The target is a cytoplasmic protein from Salmonella enterica.

Target sequence: MPTGQQVTVLIHYCGSVFAEPENTDATVQKQLIRISATVIVPQISDAINALDRLRRSLGGIELPDCDRPLWLESEKYIGDAANFCRYALDMTASTLFIAEQESKDSPLLTIVNYEEIQ

Starting binder sequence: DEEAEEELEKMAKSILKEYGVDVDEVEIEDDIEFDSILDFDPEAFKKAGFIYNIFKVGDQIFILLQLPLN

The predicted pose of the binder on its target:
């Protein structure tokens, strides 16, 4: 797709990585959210300023419900198509994933009720 | 402006097709409510000189930024 006289950026969710649960409850996991920005420029020489502006706009942004600012992972030239050059800027955010399942095994504590009646 | 939205929709479809996503409809709105995953503050991009738009294909949300070259 020709981009003519402009830089075009498409930002989208790419998926997540879930860490093993920290406890036996298994209801809470750390979730790393992968987001990618595809940058399309008419020529490689147009990329320097555009990528610099984009990095400054994205680096350190605080997304809702994330436990730390978003960070940049990589910036790569991905190649040419038709009349434009493409770069990928990949970034990660971190959040907690909380499952809606109830805890399975509740202990029974029925035996001592008589001493507490007072 | 309807002509500006039509041109943006055409551009979005063309970009998506280049990445292997061929879609019939694109919803272009300024205030789409979406998952917190892509809940970026548009002002950060605008301050850097980008024209900000957001669009949706099915349940997939895309942010589209444009920076005119002089």
């Amino acid at each position: 797709m020709p981009t003519g006289q402009q830089v075009t950026v498409l930002i989208h969710y790419c998926g997540s990585v879930f860490a093993e649960p920290e406890n036996t409850d298994a209801t809470v996991q750390k979730q790393l959210i992968r987001i990618s920005a595809t940058v399309i420029v008419p020529q490689i020489s147009d990329a320097i300023n555009a990528l610099d502006r984009l990095r400054r706009s994205l680096g350190g942004i605080e997304l809702p419900d994330c436990d730390r600012p978003l960070w940049l992972e990589s910036e790569k030239y991905i190649g040419d198509a038709a009349n434009f050059c493409r770069y990928a800027l990949d970034m990660t955010a971190s959040t907690l994933f909380i499952a809606e399942q109830e805890s399975k095994d509740s202990p029974l504590l029925t035996i001592v009720n008589y001493e507490e009646i007072q | 402006d309807e002509e500006a939205e039509e041109e943006l929709e055409k551009m979005a479809k063309s970009i998506l097709k280049e990445y292997g996503v061929d879609v019939d409809e694109v919803e272009i709105e300024d205030d789409i409510e979406f998952d917190s995953i892509l809940d970026f503050d548009p002002e950060a991009f605008k301050k850097a000189g980008f024209i900000y738009n957001i669009f949706k294909v099915g349940d997939q949300i895309f942010i589209l930024l444009q920076l005119p070259l002089n």

All structures and binding outcomes here are computed, and none has been tested by experiment.

## Step 1: I37P

Binder I37 sits in a loop against target Y13, I33 and I35. The proline variant outperforms the starting design in silico and becomes the template, the design that further mutations build on. P37 keeps only Y13, but binder L38 now reaches target I11, and binder A44 forms a backbone hydrogen bond to target S57. Proline restricts the backbone, so it may hold the loop in a favorable shape.

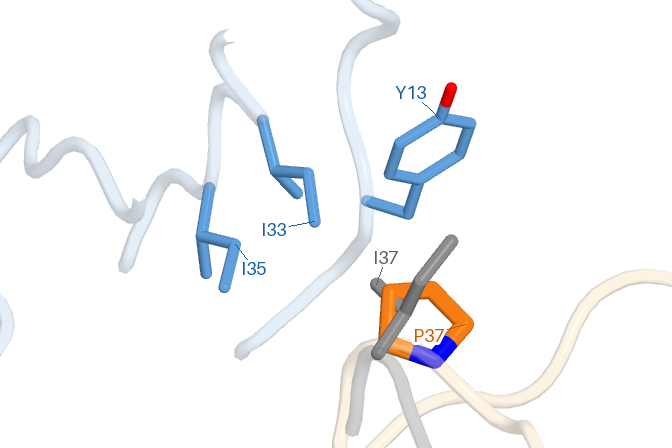
I37P beside target Y13, I33 and I35, with the old side chain gray, the new one orange and target residues blue. These views use one predicted model apiece and draw its polar contacts as dashes; a bond that most other predictions lack is treated as absent in the text.

## Step 2: K10R

Binder K10, in helix 1, makes no lasting contact with the target. Predicted affinity is essentially unchanged with arginine, so the template stays. R10 is equally uninvolved and keeps the positive charge. The bond from binder A44 to target S57 disappears, suggesting that it is dispensable.

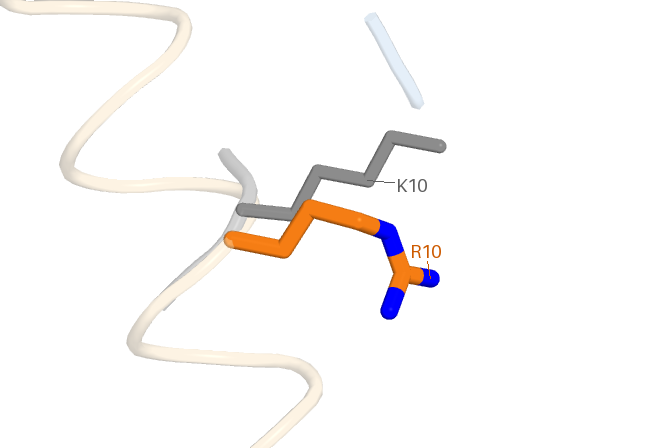
K10R, with no target residue near enough to draw.

## Step 3: Y19W+A48V

Binder Y19, in helix 1, rests on target T38, while A48, in helix 2, makes a backbone hydrogen bond to target R53. The pair matches the template in silico and is not kept. W19 spreads onto target L10 and H12 as well, and V48 preserves the bond, which needs no particular side chain. Extra contact does not guarantee a gain.

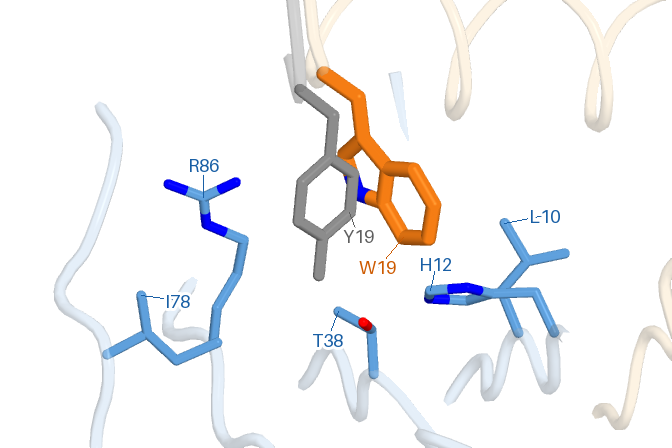
Y19W among target L10, H12, T38, I78 and R86.

## Step 4: L16K

Binder L16, in helix 1, only grazes target L10. Lysine here is predicted to diminish binding. K16 makes no steady contact, and binder Q66 loses its hydrogen bond to target Q6. The leucine may mainly brace the helix against the rest of the binder, a job poorly suited to a charged residue.

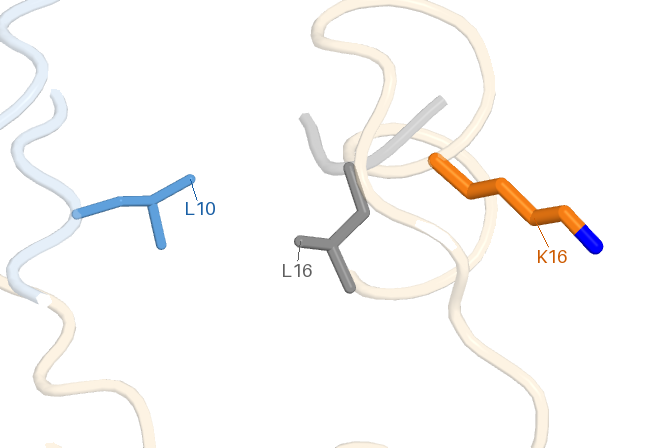
L16K near target L10.

## Step 5: G49A

Binder G49, in the loop after helix 2, brushes target R53. With alanine, predicted affinity is far lower, and the complex cannot be modelled with confidence. Glycine can adopt backbone angles that strain other residues, and this turn may depend on them.

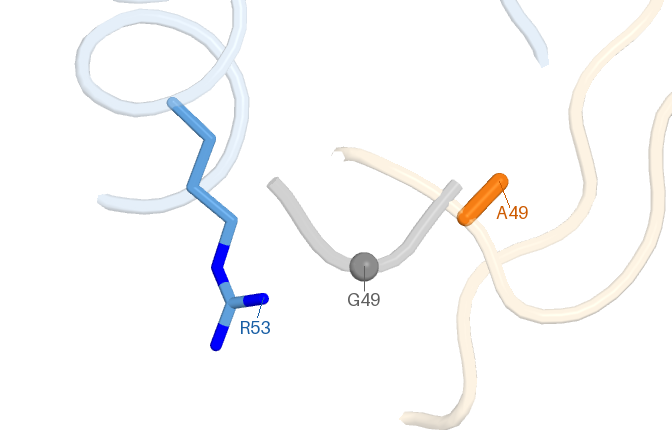
G49A near target R53, with the variant laid onto the template's pose.

## Step 6: L38R+L65I

Binder loop residue L38 touches target I11, H12 and I35. L65, in binder strand 2, pairs its backbone with target V9 and leans on V9 and I11. This variant underperforms badly in silico. The binder moves, R38 touches only target Y13, and I65 keeps the backbone bond without the side-chain contacts. Either a charge in a largely nonpolar patch or the altered branching could be responsible.

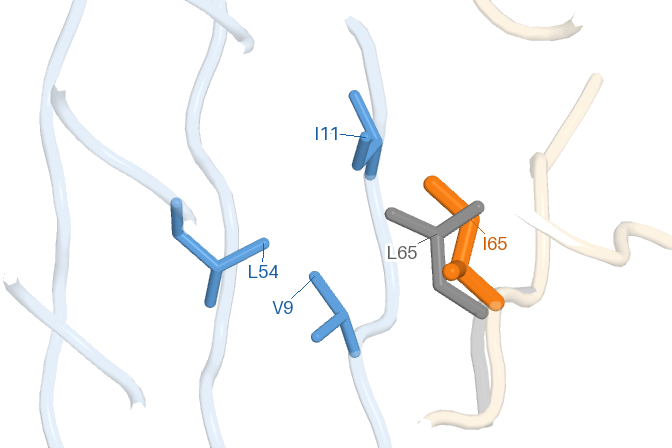
L65I beside target V9, I11 and L54.

## Step 7: M11L+D39N

Binder M11, in helix 1, skims target Q6, and loop residue D39 lies against target P64. Together the mutations are predicted to boost binding, and both enter the template. L11 lightly touches target M1 and Q6, N39 stays on P64, and binder Y19 gains target L10. Leucine may steady the helix, or removing a charge may help this acidic binder approach an acidic target, but the effects cannot be separated.

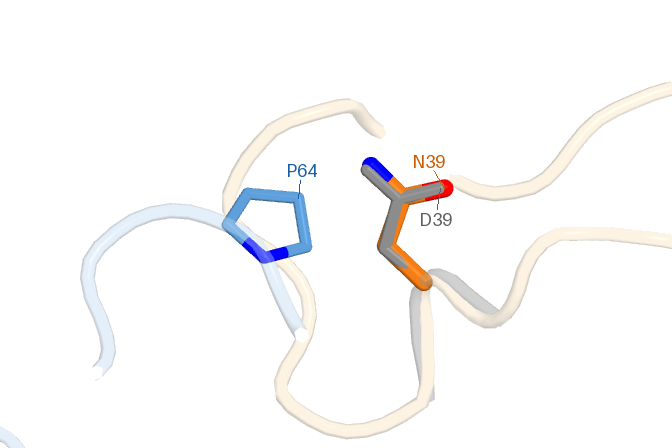
D39N next to target P64.

## Step 8: F50L

Binder F50 extends from a loop onto R53 and L54 in a target helix. Predicted affinity drops sharply with leucine. L50 merely grazes target S57, binder A48 loses its bond to R53, and binder F40 and F45 lose target L58 and I11, respectively. The broad ring probably anchors this region in a way the smaller side chain cannot.

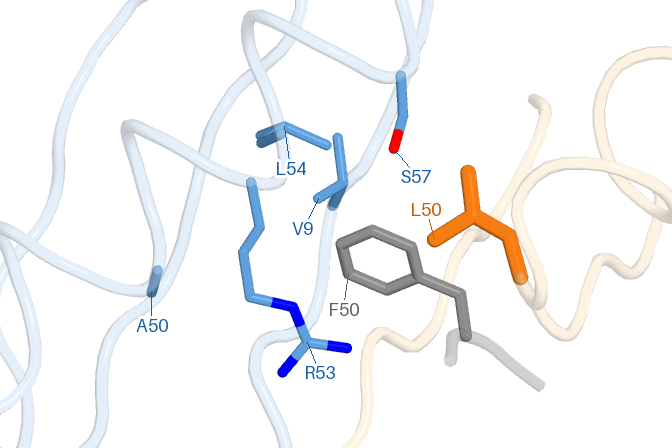
F50L with target V9, A50, R53, L54 and S57.

## Step 9: K10R+F45A

Binder K10 points clear of the interface, whereas F45, in helix 2, nestles among target I11, S57 and L58. The combination is predicted to diminish binding severely, and no reliable pose emerges. Since K10R was neutral on the earlier template, the likely cause is the nonpolar cavity that F45A would leave.

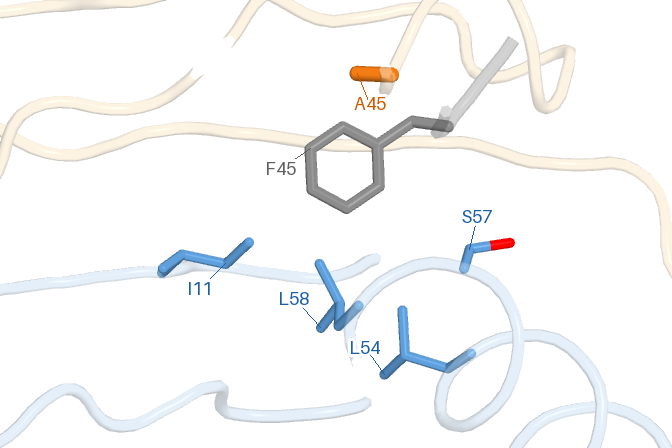
F45A among target I11, L54, S57 and L58.

## Step 10: L11W

Binder L11 lies lightly against target M1 and Q6. The tryptophan variant underperforms the template in silico. W11 makes fuller contact, with target P2 and Q6, so the contacts do not explain the decline. A chain end may simply be too mobile to reward a large ring.

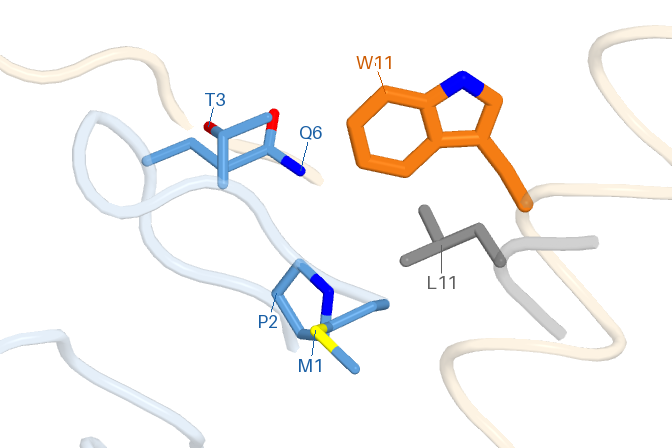
L11W near target M1, P2, T3 and Q6.

## Step 11: E7Y+I63F

Binder E7, in helix 1, has no regular target partner, while I63, in strand 2, meets target I11 through both backbone and side chain. Predicted affinity is much lower for the pair. Y7 reaches target P2 and F63 retains I11, but the binder shifts, and helix 1 trades its contacts with target T8 and F84 for others. Either new ring could be displacing it.

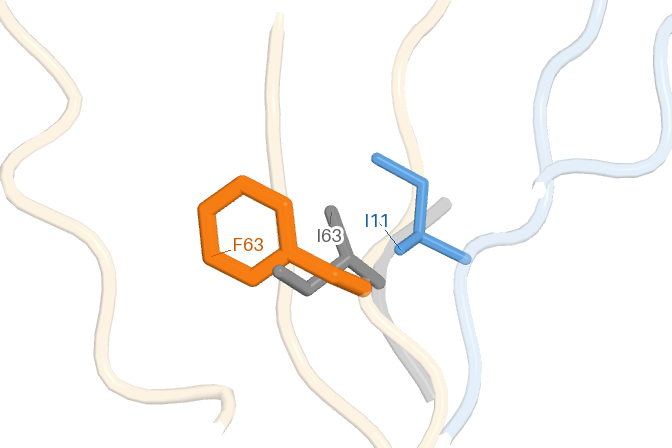
I63F against target I11.

## Step 12: Y19F+F45L

Binder Y19 now touches target L10 and T38 and hydrogen-bonds to T38, while F45 contacts target I11, S57 and L58. Predicted binding holds about level, and the template is retained. F19 keeps only its packing with T38, and L45 keeps S57 and L58. The hydroxyl seems optional, and leucine apparently supplies enough nonpolar bulk at 45.

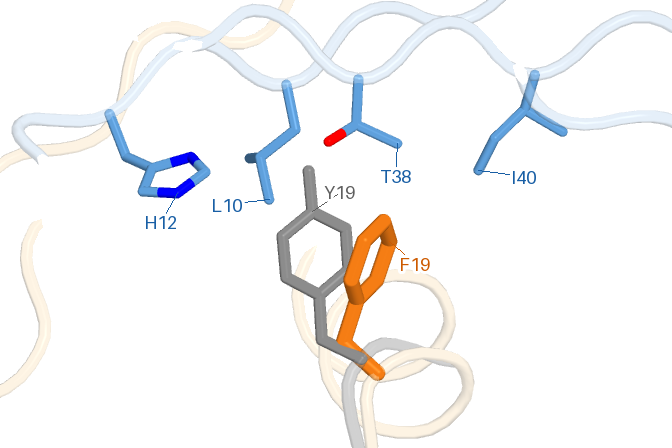
Y19F with target L10, H12, T38 and I40.

## Step 13: L16V

Binder L16 has only its glancing contact with target L10. Valine is predicted to diminish binding greatly. V16 does not engage the target, binder I15 leaves target T8, and binder Q66 loses its bond to target Q6. Valine is nonpolar but shorter and less suited to helices, so leucine's shape probably matters in positioning helix 1.

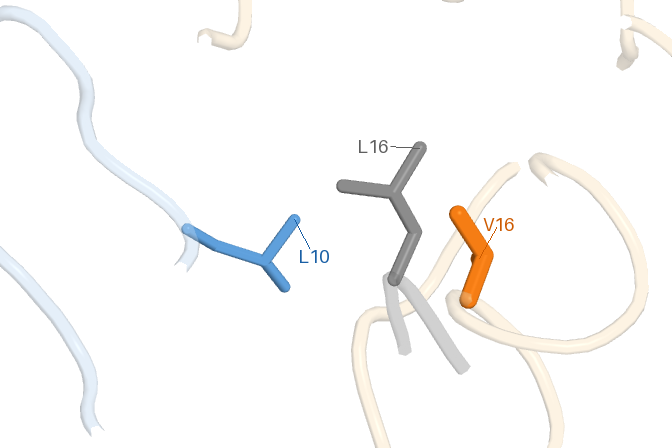
L16V near target L10.

## Step 14: N39Y+L65Y

Binder N39 touches target P64, and L65 sits against target V9 and I11. The double tyrosine variant underperforms by a wide margin in silico. No trustworthy complex is obtained. Crowding at the strand pairing is plausible, though N39Y may also contribute.

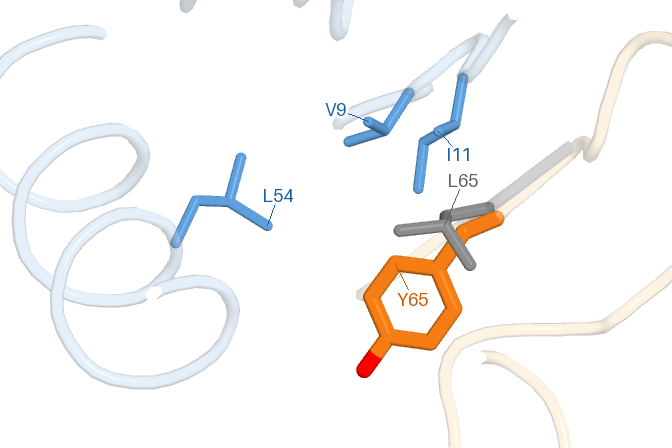
L65Y beside target V9, I11 and L54.

## Step 15: L65F

Here binder L65, with its contacts to target V9 and I11, changes alone. Predicted affinity falls steeply. Again the binder cannot be placed confidently. The space appears too tight for a ring, which could also account for the tyrosine result.

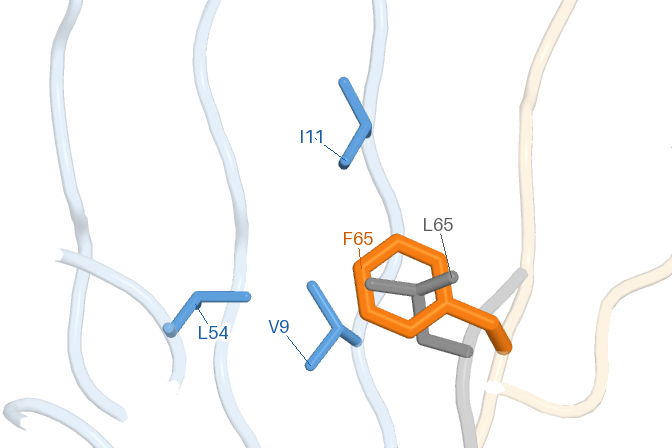
L65F beside target V9, I11 and L54.

## Step 16: F34W+L65I

Binder loop residue F34 brushes target P64, while L65 fits against target V9 and I11. These mutations are predicted to diminish binding substantially. W34 remains marginal. I65 keeps its backbone bond and I11 but loses side-chain contact with V9, and binder A48 releases target R53. Both variants containing L65I fare badly, which implicates its shape without isolating it.

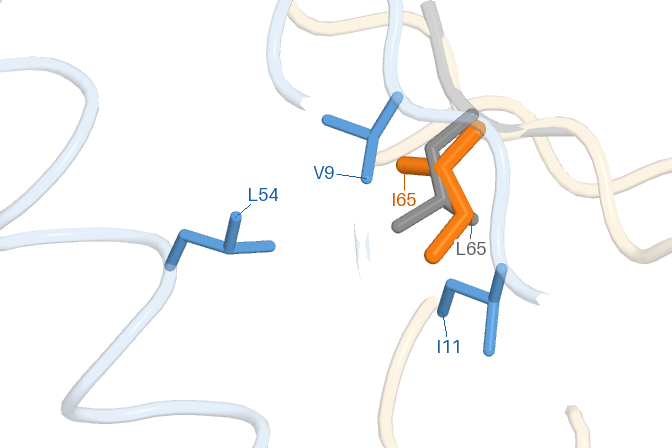
L65I with target V9, I11 and L54.

## Step 17: Y19H

Binder Y19 covers target L10 and T38, hydrogen-bonding to the latter. Histidine gives lower predicted affinity. H19 only skims target H12 and C14, and helix 1 loses target T8 and F84 while gaining contacts elsewhere. As tryptophan and phenylalanine were tolerated in paired mutations, this position probably needs a larger, less polar ring than histidine's.

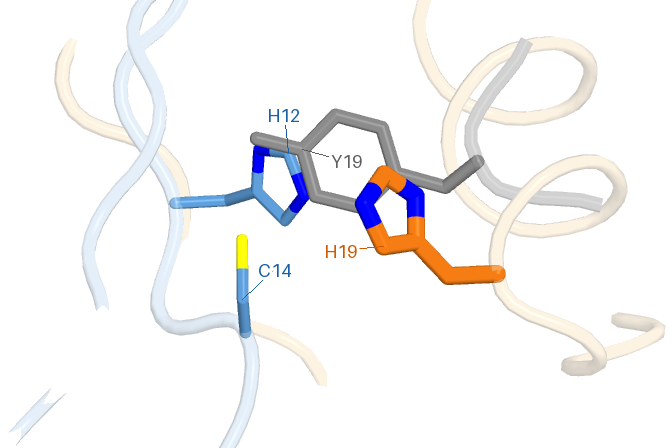
Y19H near target H12 and C14, with the old binder laid onto the new pose.

## Step 18: L16Q+L38F

Binder L16 grazes target L10, and L38 lies on target H12 and I35. In silico, the variant underperforms heavily. F38 adds target Y13, but Q16 has no stable contact, and binder I15, E18 and Y19 lose target T8, F84 and L10, respectively. This fits the earlier sensitivity of position 16, although L38F may share the blame.

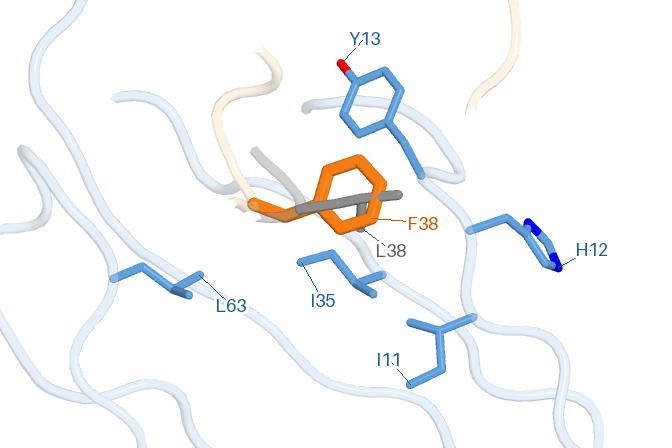
L38F among target I11, H12, Y13, I35 and L63.

## Step 19: E7K+L65M

Binder E7 stays off the target, while L65 contacts target V9 and I11. Predicted affinity is far lower with this pair. K7 finds no partner, M65 loses side-chain contact with V9, and the binder repositions, loosening helix 1. Flexible methionine may fill the site less well than leucine, but the charge reversal could also matter.

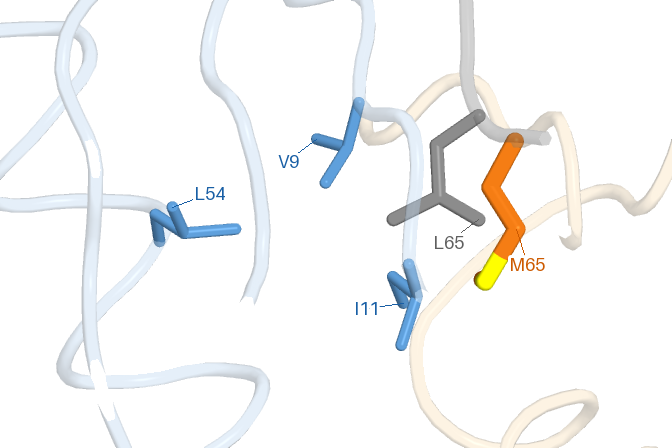
L65M beside target V9, I11 and L54.

## The resulting design

The best design is the template from step 7, carrying M11L+I37P+D39N. It outperforms the starting design in silico, and its interface is modelled with confidence.

Final binder sequence: DEEAEEELEKLAKSILKEYGVDVDEVEIEDDIEFDSPLNFDPEAFKKAGFIYNIFKVGDQIFILLQLPLN

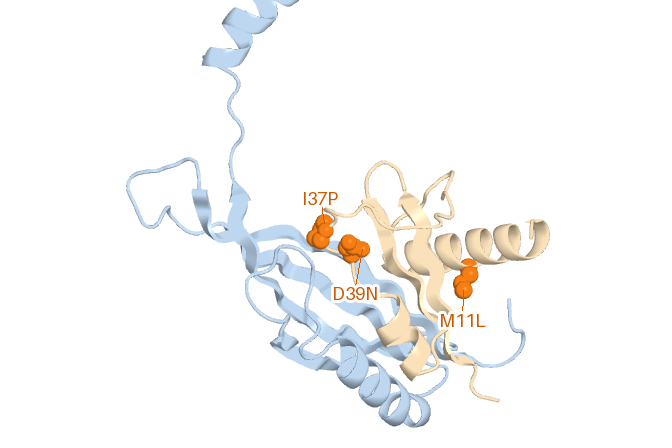
The final complex, with the target pale blue, the binder pale orange and side chains that differ from the start as orange spheres.

## What the target wants

The predictions favor a binder strand that pairs with the target's, with the backbones of binder I63, L65, L67 and L69 bonding to target I11, V9, V7 and Q5. Leucine is preferred at 65, where every variant with an aromatic residue, isoleucine or methionine fared much worse.

Beside the strand, the models favor nonpolar bulk: binder F50 against target R53 and L54, phenylalanine or perhaps leucine at 45 against target S57 and L58, and F40 against target I35, L58, I61, L63 and L70, although F40 was never varied. Binder helix 1 covers target T8, L10 and T38, and does best with leucine at 16 and a large aromatic at 19.

In the binder's loops, the predictions favor proline at 37, glycine at 49 and, less certainly, leucine at 38. L11 and N39 are supported only as a pair. The changes to avoid are shrinking F50, cutting F45 to alanine, replacing L16, G49 or L65, and introducing histidine at 19 or tryptophan at 11.